User: The target is an Actinomycetes protein containing a phosphatidic acid phosphatase type 2/haloperoxidase domain. The site is mostly loop, with a small contribution from a helix, and the binder is a nanobody.

Target sequence: MSSISKLNDAESHVLQAIQDVAFDAPGVVPTARGLSHFGEHALGWMALSALAAGIDKPRRRQWAGVGVAAFGAHAASVVIKRVVQRRRPDYSYVRVGVKTPSRLSFPSSHSTSTTAFLVAAARVTGNRSFWLGVPVMMASRMVLGVHYPSDTAVGALLGATTAQVVSRLERKTA

Starting nanobody: QVQLQESGGGLVQPGGSLRLSCAASGTDYPLLLMGWYRQAPGKERELVASIYDDGSPDYAESVEGRFTISRDNVKNTLYLQMNSLKPEDTAMYYCRDKYSGSWGQGTQVTVSS

A model of the two together, with the target as the first chain:
């Protein structure tokens, strides 16, 4: 048994533990599905960035940067998925609560684009409460049984990094 | 609760075909992702094929090109067409609704000369 297979098995038991508590809890799976649909292909985050740019005109450029960060983070996650080729959890004791666009698990594109949006939005608004959405999105992917914990953690890290890079480039070109 | 009943298993010669059926009843919620699993003696249960509610299939590498999963949403019945059967396909075959986590009781498929 390879080291990656042992890691997958160990992480799948984390999913089982989470689902034993949360999967049948009222409202949990419907909410997680809503987050999944909203964040699909980063479209919800890019639409929010565009809306914010229209409403908050003095900071329009900064909100465009938020959209760029969300899109760039999503694109980066797709490239990494194609290289790594990790398959999603598929265990007899793990339930699946949402349809996914592909078999590729690592890193979580939802965690990546959502974290990029939230970190970037926190910077534009000065409101660090946006960061609370990161563990919420991560937990939602695990409750739905579609990602390993490490998929969501690396996705969040990649998303945060992307947001920082975009912010630095924006300041250098302003 | 979702109740799943498999049928269609049996004894067949190598190269033969079988069609498995799984009737689903007693559900209070939509079946979003269903699949066929199999368990050979002394081995762990493994995924064979999955089907999404939009009809999109997904197959294990060992059966791709030989097995076809399909679903009749009017009859709430899941199918697995198994062609070009090999002795390695001998197993107890189970239907599963991945959303509820429910299993059928299984149907035996034996491929032997």
């Amino acid at each position: 048994m390879s080291s990656i297979s042992k890691l997958n098995d160990a992480e799948s038991h984390v999913l089982q533990a989470i689902q034993d508590v949360a999967f049948d809890a009222p409202g949990v799976v419907p909410t997680a599905r809503g987050l999944s649909h909203f964040g699909e292909h980063a479209l919800g985050w890019m639409a929010l960035s565009a809306l914010a740019a229209g409403i908050d005109k003095p900071r329009r450029r900064q909100w465009a940067g938020v959209g760029v960060a969300a899109f760039g983070a999503h694109a980066a996650s797709v490239v990494i998925k194609r290289v790594v080729q990790r398959r999603r959890p598929d265990y007899s004791y793990v339930r699946v609560g949402v349809k996914t666009p592909s078999r590729l698990s690592f890193p979580s594109s939802h965690s990546t684009s959502t974290t990029a949006f939230l970190v970037a939005a926190a910077r534009v608004t000065g409101n660090r409460s946006f960061w609370l959405g990161v563990p919420v999105m991560m937990a939602s992917r695990m409750v739905l049984g579609v990602h390993y914990p490490s998929d969501t953690a690396v996705g969040a890290l990649l998303g945060a990094t992307t947001a920082q890079v975009v912010s630095r480039l924006e300041r250098k070109t302003a | 609760q979702v109740q799943l009943q498999e049928s269609g298993g049996g004894l067949v010669q190598p190269g033969g075909s079988l069609r498995l059926s799984c009737a689903a009843s007693g559900t209070d919620y939509p079946l979003l992702l269903m699949g066929w699993y199999r368990q050979a003696p002394g081995k762990e249960r493994e995924l064979v094929a999955s089907i999404y509610d939009d009809g999109s299939p997904d197959y294990a590498e060992s059966v791709e090109g030989r097995f076809t999963i399909s679903r009749d949403n009017v009859k709430n019945t899941l199918y697995l067409q198994m062609n070009s059967l090999k002795p390695e396909d001998t197993a107890m075959y189970y239907c599963r609704d991945k959303y509820s986590g429910s299993w059928g009781q299984g149907t035996q498929v034996t491929v032997s000369s």

How do they meet?

Advisor: Every structure and outcome here is predicted rather than measured. Numbering is sequential along each chain, not by an antibody scheme.

In the binder's CDR3, Arg96 hydrogen-bonds to the target backbone at Tyr91, Ser92 and Val94, while Lys98, Tyr99 and Ser100 lie around target Arg95 and Val96. Leu33 of CDR1 rests on target Val96, and Asp58 of CDR2 on target Arg103. In the framework, Tyr37 and Leu47 meet target Asp90, and Trp103 meets target Ser92.

User: With that as the reference, what does D54Y do?

Advisor: Asp54, in CDR2, has no consistent target contact. The mutant ranks worse. It cannot be placed reliably on the target, so contacts offer no explanation.

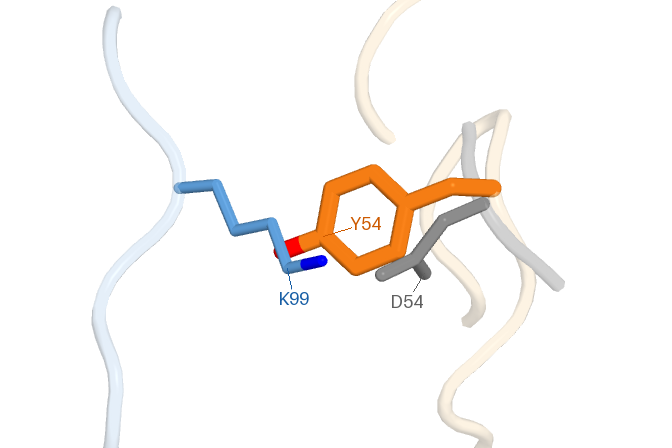
D54Y laid onto the earlier design's pose, with the old side chain gray, the new one orange and target Lys99 blue. Only one of the repeated predictions is pictured each time, with dashes for its possible hydrogen bonds; the description keeps to bonds found in a majority of the models.

User: And D54T+S56W?

Advisor: Neither CDR2 residue steadily touches the target. The mutant ranks about the same and is not kept. Its pose differs: Thr54 hydrogen-bonds to the backbone of target Arg123 and rests on target Thr125 and Gly126. Trp56 lies against target Ala122, Arg123, Arg128 and Trp131, with a backbone hydrogen bond to target Arg171.

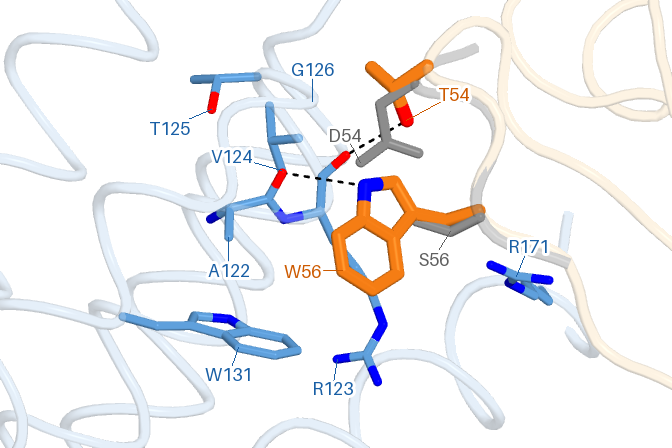
D54T+S56W, with the old binder laid onto the new pose, near target Arg123, Thr125, Trp131 and Arg171.

User: What about Y52W?

Advisor: Tyr52, in CDR2, only grazes target Thr100. The ranking is essentially unchanged, and the reference stays. Trp52 brushes target Arg88, Pro89, Asp90, Thr100 and Arg103, apparently too lightly for the larger ring to help.

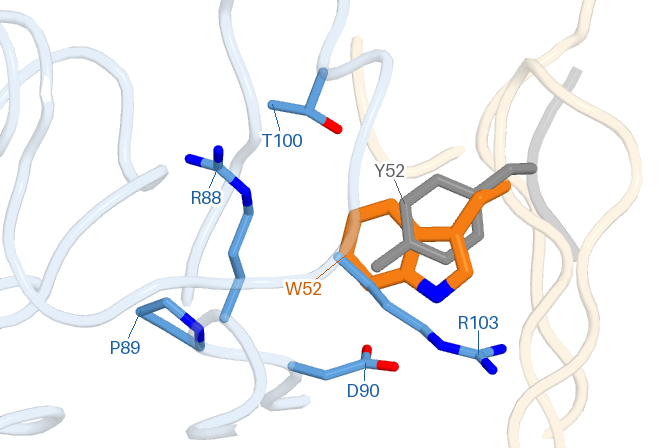
Y52W, with the old binder laid onto the new pose, near target Arg88, Pro89, Asp90, Thr100 and Arg103.

User: How does K98R+Y99I fare?

Advisor: Binder Lys98 forms a salt bridge with target Asp90 and meets target Val96 through packing and a backbone-to-backbone hydrogen bond. Tyr99 leans on target Arg33, and its backbone bonds to target Arg95. This pair ranks worse. No dependable pose emerges, and neither substitution can be blamed separately.

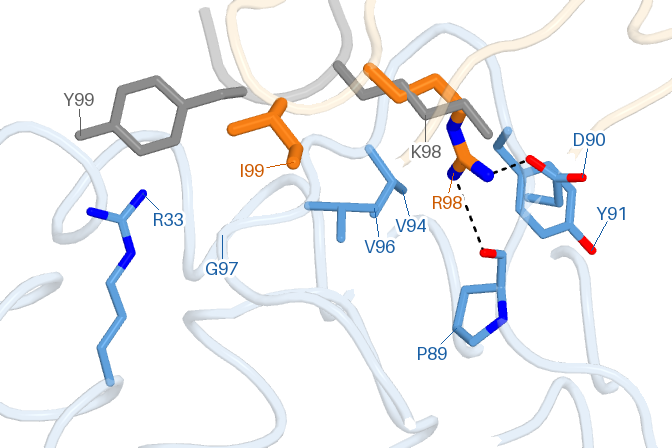
K98R+Y99I with target Arg33, Asp90, Val96 and Gly97.

User: And D54Q+S100Q?

Advisor: Binder Asp54 has no steady partner, while Ser100 makes a backbone hydrogen bond to target Arg95. The mutant ranks worse. Its placement is uncertain, leaving the cause open.

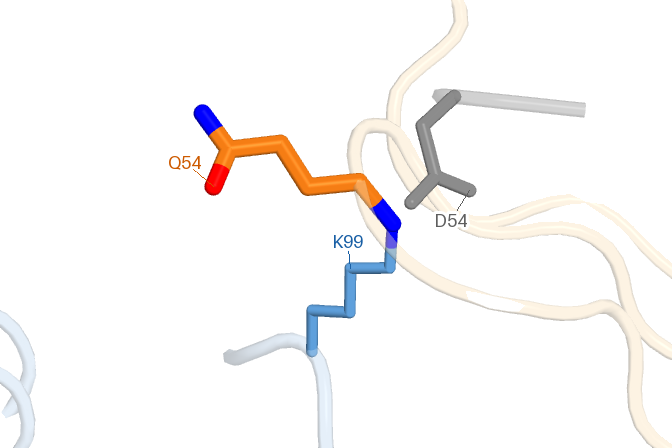
D54Q with target Lys99.

User: What happens with P30E+Y52W?

Advisor: Pro30, in CDR1, makes no lasting contact, and Tyr52 skims target Thr100. The mutant ranks better and becomes the reference. Trp52 now packs against target Arg88, Asp90 and Arg103, while Glu30 just reaches target Lys99. Since Y52W alone makes no difference, Glu30 appears to matter, alone or with the tryptophan. Its negative charge may suit this basic loop.

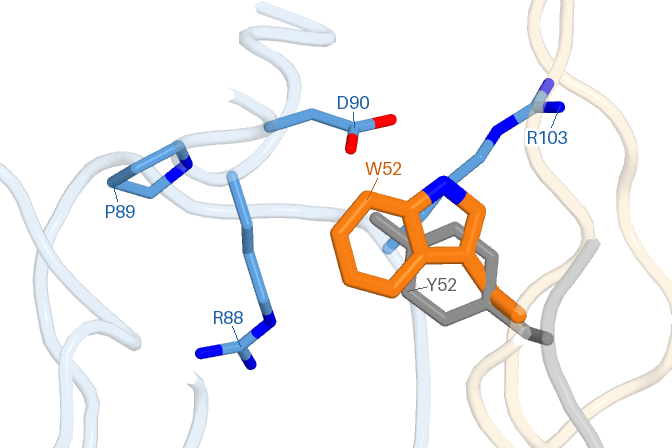
Y52W, with the old binder laid onto the new pose, near target Arg88, Pro89, Asp90 and Arg103.

User: What does S100D do?

Advisor: In this reference, binder Ser100 only brushes target Arg95. The substitution ranks worse. Despite its opposite charge, Asp100 engages that arginine no more firmly, and binder Tyr37 loses its hydrogen bond to target Asp90, which may account for the drop.

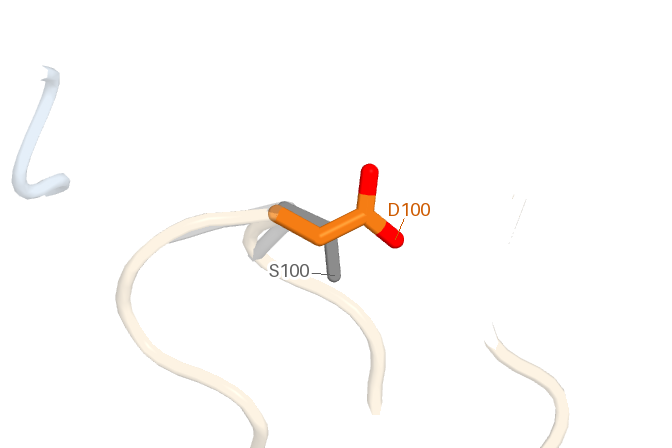
S100D, with no target residue close enough to draw.

User: And L32V+L33F?

Advisor: These CDR1 leucines rest on target Lys99 and Val96, respectively. Together the substitutions rank worse. The shorter Val32 loses contact, while Phe33 stays on target Val96. Binder Lys98 loses its packing and backbone bond to that valine, and Tyr99 trades a hydrogen bond to target Arg33 for packing on target Lys99. The phenyl ring may crowd CDR3, but the two effects cannot be separated.

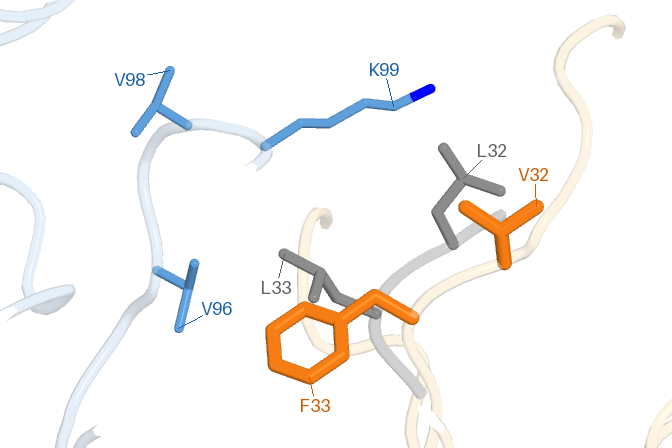
L32V+L33F with target Val96, Val98 and Lys99.

User: How about D54I+Y99N?

Advisor: Binder Asp54 skims target Pro101, Ser102 and Arg103. Tyr99 hydrogen-bonds to target Arg33 and lies against it and target Gly97. This mutant ranks far worse. Ile54 grazes target Lys99, and Asn99 makes only a backbone bond to target Arg95. Binder Trp52 shifts from target Arg103 to target Val98 and Lys99, while binder Ser50 and Asp53 let go of target Asp90 and Lys99, respectively. Losing the tyrosine's contacts plausibly contributes, though neither substitution is isolated.

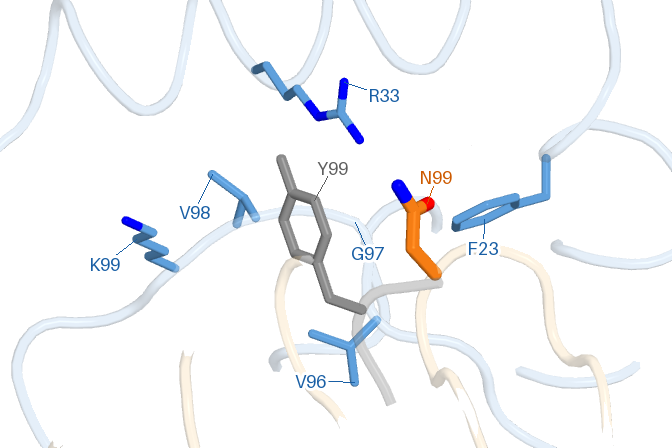
Y99N with target Phe23, Arg33, Val96 and Gly97.

User: What about G101Y?

Advisor: Gly101, in CDR3, lightly touches target Arg95. With tyrosine there, the design ranks worse. The ring settles on that arginine, but binder Lys98 loses its backbone bond to target Val96. Binder Tyr99 also leaves target Arg33 and Gly97 for target Val96 and Lys99. The added bulk seems to disturb its neighbours' fit.

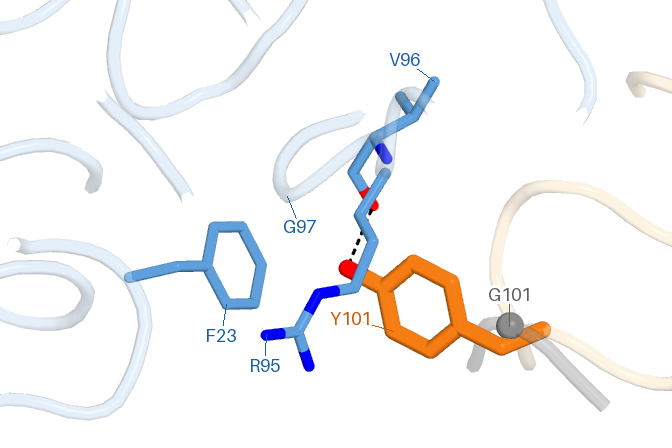
G101Y with target Phe23, Arg95, Val96 and Gly97.

User: And Y29H?

Advisor: Tyr29, in CDR1, has no regular contact with the target. The mutant ranks better, so Y29H joins P30E+Y52W in the reference. His29 makes no steady contact either, but binder Asp54 gains a salt bridge to target Lys99, and Trp52 moves from target Arg103 onto target Val96 and Lys99. Binder Ser50 loses its hydrogen bond to target Asp90, and Asp53 its packing on target Lys99. The benefit is presumably indirect, perhaps through how CDR1 and CDR2 settle.

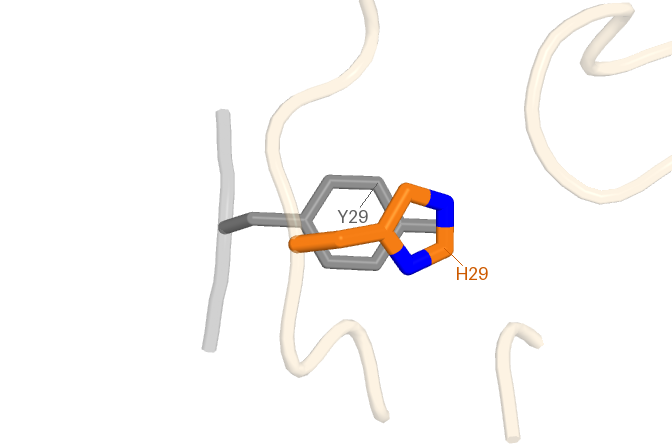
Y29H, with the old binder laid onto the new pose and no target residue close enough to draw.

User: What does Y99I do by itself?

Advisor: Binder Tyr99 now rests on target Phe23 and Gly97, with a backbone bond to target Arg95. The mutant ranks far worse. Ile99 keeps the latter two contacts but misses target Phe23, and binder Trp52 comes off target Val96. Hydrophobicity without the ring's reach seems insufficient.

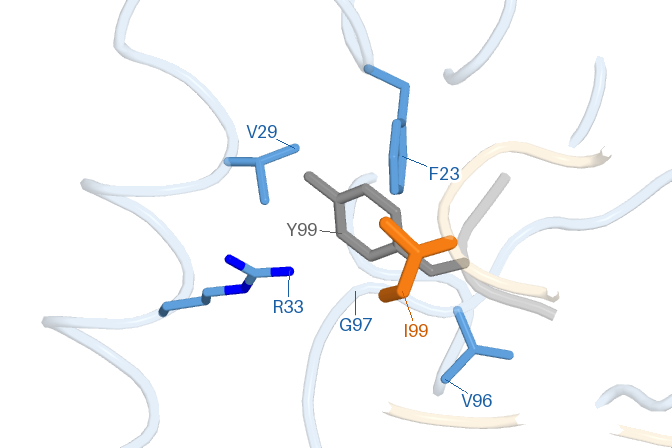
Y99I with target Phe23, Val29, Arg33, Val96 and Gly97.

User: And S56G?

Advisor: Ser56, in CDR2, just reaches target Lys99. The two designs rank about level, so serine stays. Gly56 has no steady contact, suggesting that this side chain contributes little.

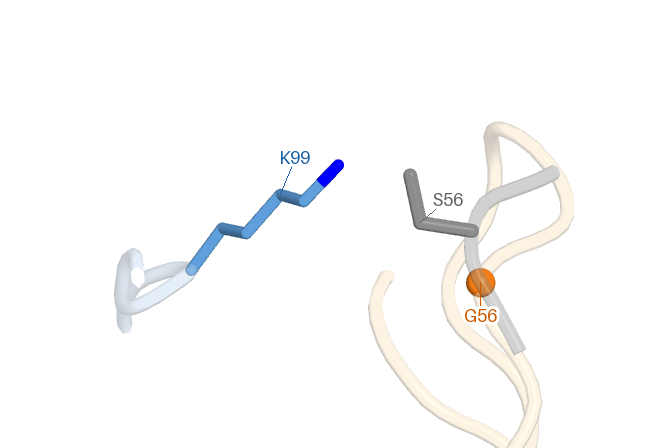
S56G with target Lys99.

User: How does K98P fare?

Advisor: Binder Lys98 has its salt bridge to target Asp90, plus its packing and backbone bond with target Val96. Proline ranks better and is carried into the reference. Pro98 keeps both valine contacts, although the salt bridge goes and binder Trp52 leaves that valine. Proline's ring restricts the backbone and may hold CDR3 in a suitable shape. It has no amide hydrogen to donate, but its carbonyl can still accept a hydrogen bond.

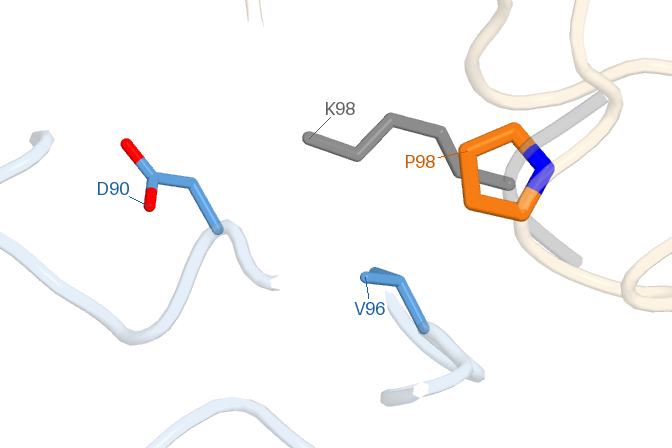
K98P with target Asp90 and Val96.

User: What about P98G?

Advisor: Binder Pro98 sits against target Val96 and bonds to its backbone. The glycine mutant ranks worse. The bond survives, but the packing does not. Target Lys99 also loses its contact with binder Leu32 and its salt bridge with binder Asp53, and binder Arg96 loses its bond to target Tyr91. Glycine probably leaves the loop too flexible, with nothing to press against the valine.

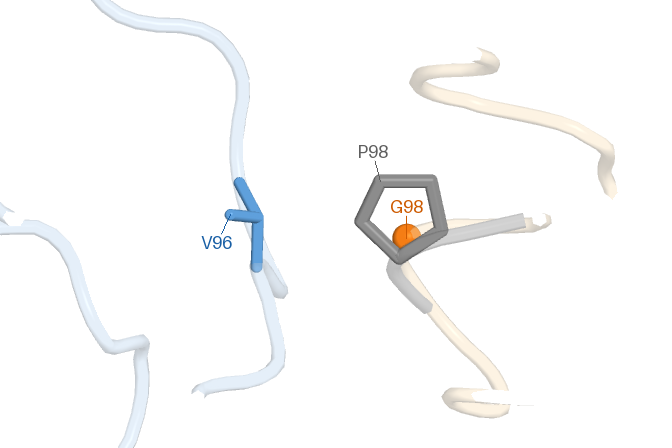
P98G with target Val96.

User: And Y99I with Pro98 in place?

Advisor: Binder Tyr99 still lies on target Phe23 and Gly97 and bonds to target Arg95. Isoleucine again ranks far worse. Ile99 retains only the backbone bond, and binder Arg96 loses its bond to target Tyr91. Proline apparently cannot make up for the lost packing.

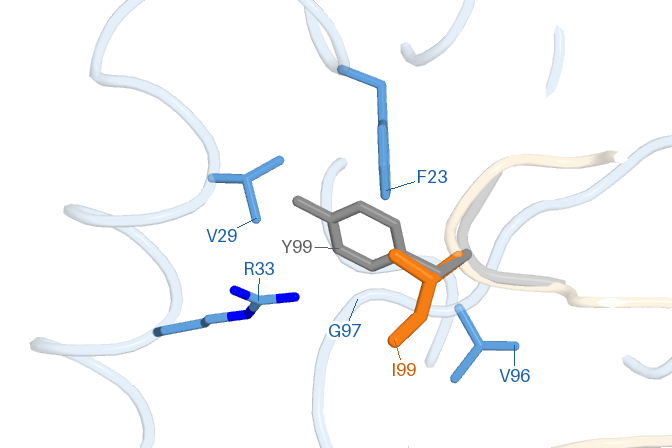
Y99I with target Phe23, Val29, Arg33, Val96 and Gly97.

User: What does Y99T do?

Advisor: It removes the same ring from target Phe23 and Gly97. The mutant ranks about the same, and the reference keeps tyrosine. Thr99 preserves the backbone bond to target Arg95 and adds a hydrogen bond to the backbone of target Val96. Threonine branches like isoleucine but carries a hydroxyl, so that new bond may offset the missing packing.

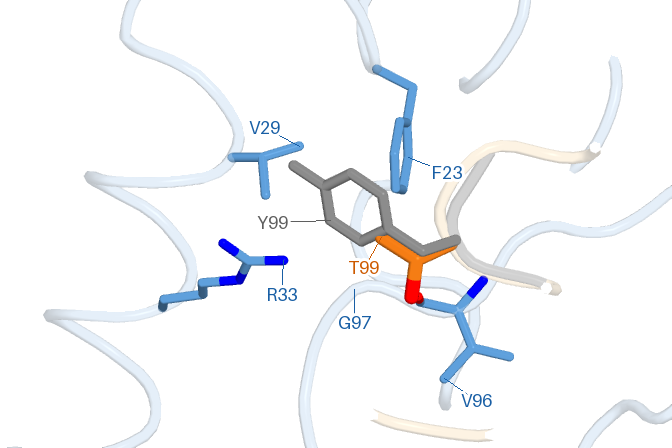
Y99T with target Phe23, Val29, Arg33, Val96 and Gly97.

User: Which design is best overall?

Advisor: Y29H+P30E+Y52W+K98P ranks far better than the start, and its interface is predicted with confidence.

Its sequence: QVQLQESGGGLVQPGGSLRLSCAASGTDHELLLMGWYRQAPGKERELVASIWDDGSPDYAESVEGRFTISRDNVKNTLYLQMNSLKPEDTAMYYCRDPYSGSWGQGTQVTVSS

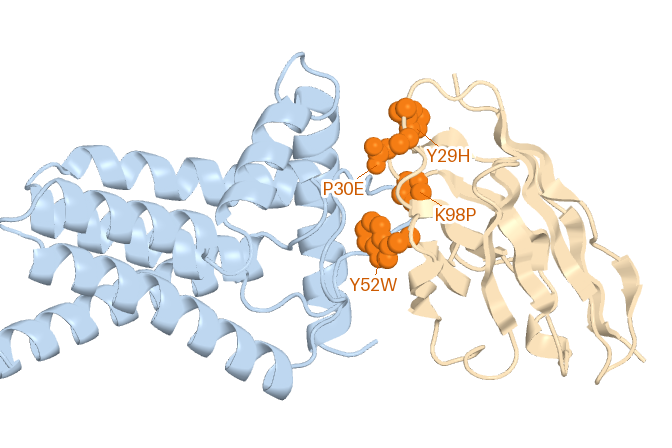
The whole final complex, with the target pale blue, the binder pale orange and the side chains of Y29H+P30E+Y52W+K98P as orange spheres.

User: What does this target want from a binder?

Advisor: The predictions favor a CDR3 that hydrogen-bonds along the target loop's backbone. Binder Arg96 reaches target Tyr91, Ser92 and Val94, though no mutant tests it. At binder position 98, proline against target Val96 does best, and the lysine's salt bridge is dispensable. Position 99 suits either tyrosine, which reaches target Phe23 and Gly97, or threonine, which supplies a hydrogen bond instead.

Around target Val98 and Lys99, the favored design packs binder Leu32 and Trp52, while acidic Asp53 and Asp54 pair with the lysine. Binder Asp58 forms salt bridges with target Arg87 and Arg103. Leu33 covers target Val96, Leu47 meets target Asp90, and aromatic Tyr37 and Trp103 rest on target Ser92. Binder His29, and Glu30 alongside Trp52, are favored despite little or no direct contact.

The predictions disfavor isoleucine at binder position 99 most clearly, and also glycine at 98, aspartate at 100, and tyrosine at 54 or 101. Added bulk that costs the backbone bond to target Val96 appears to be a poor trade.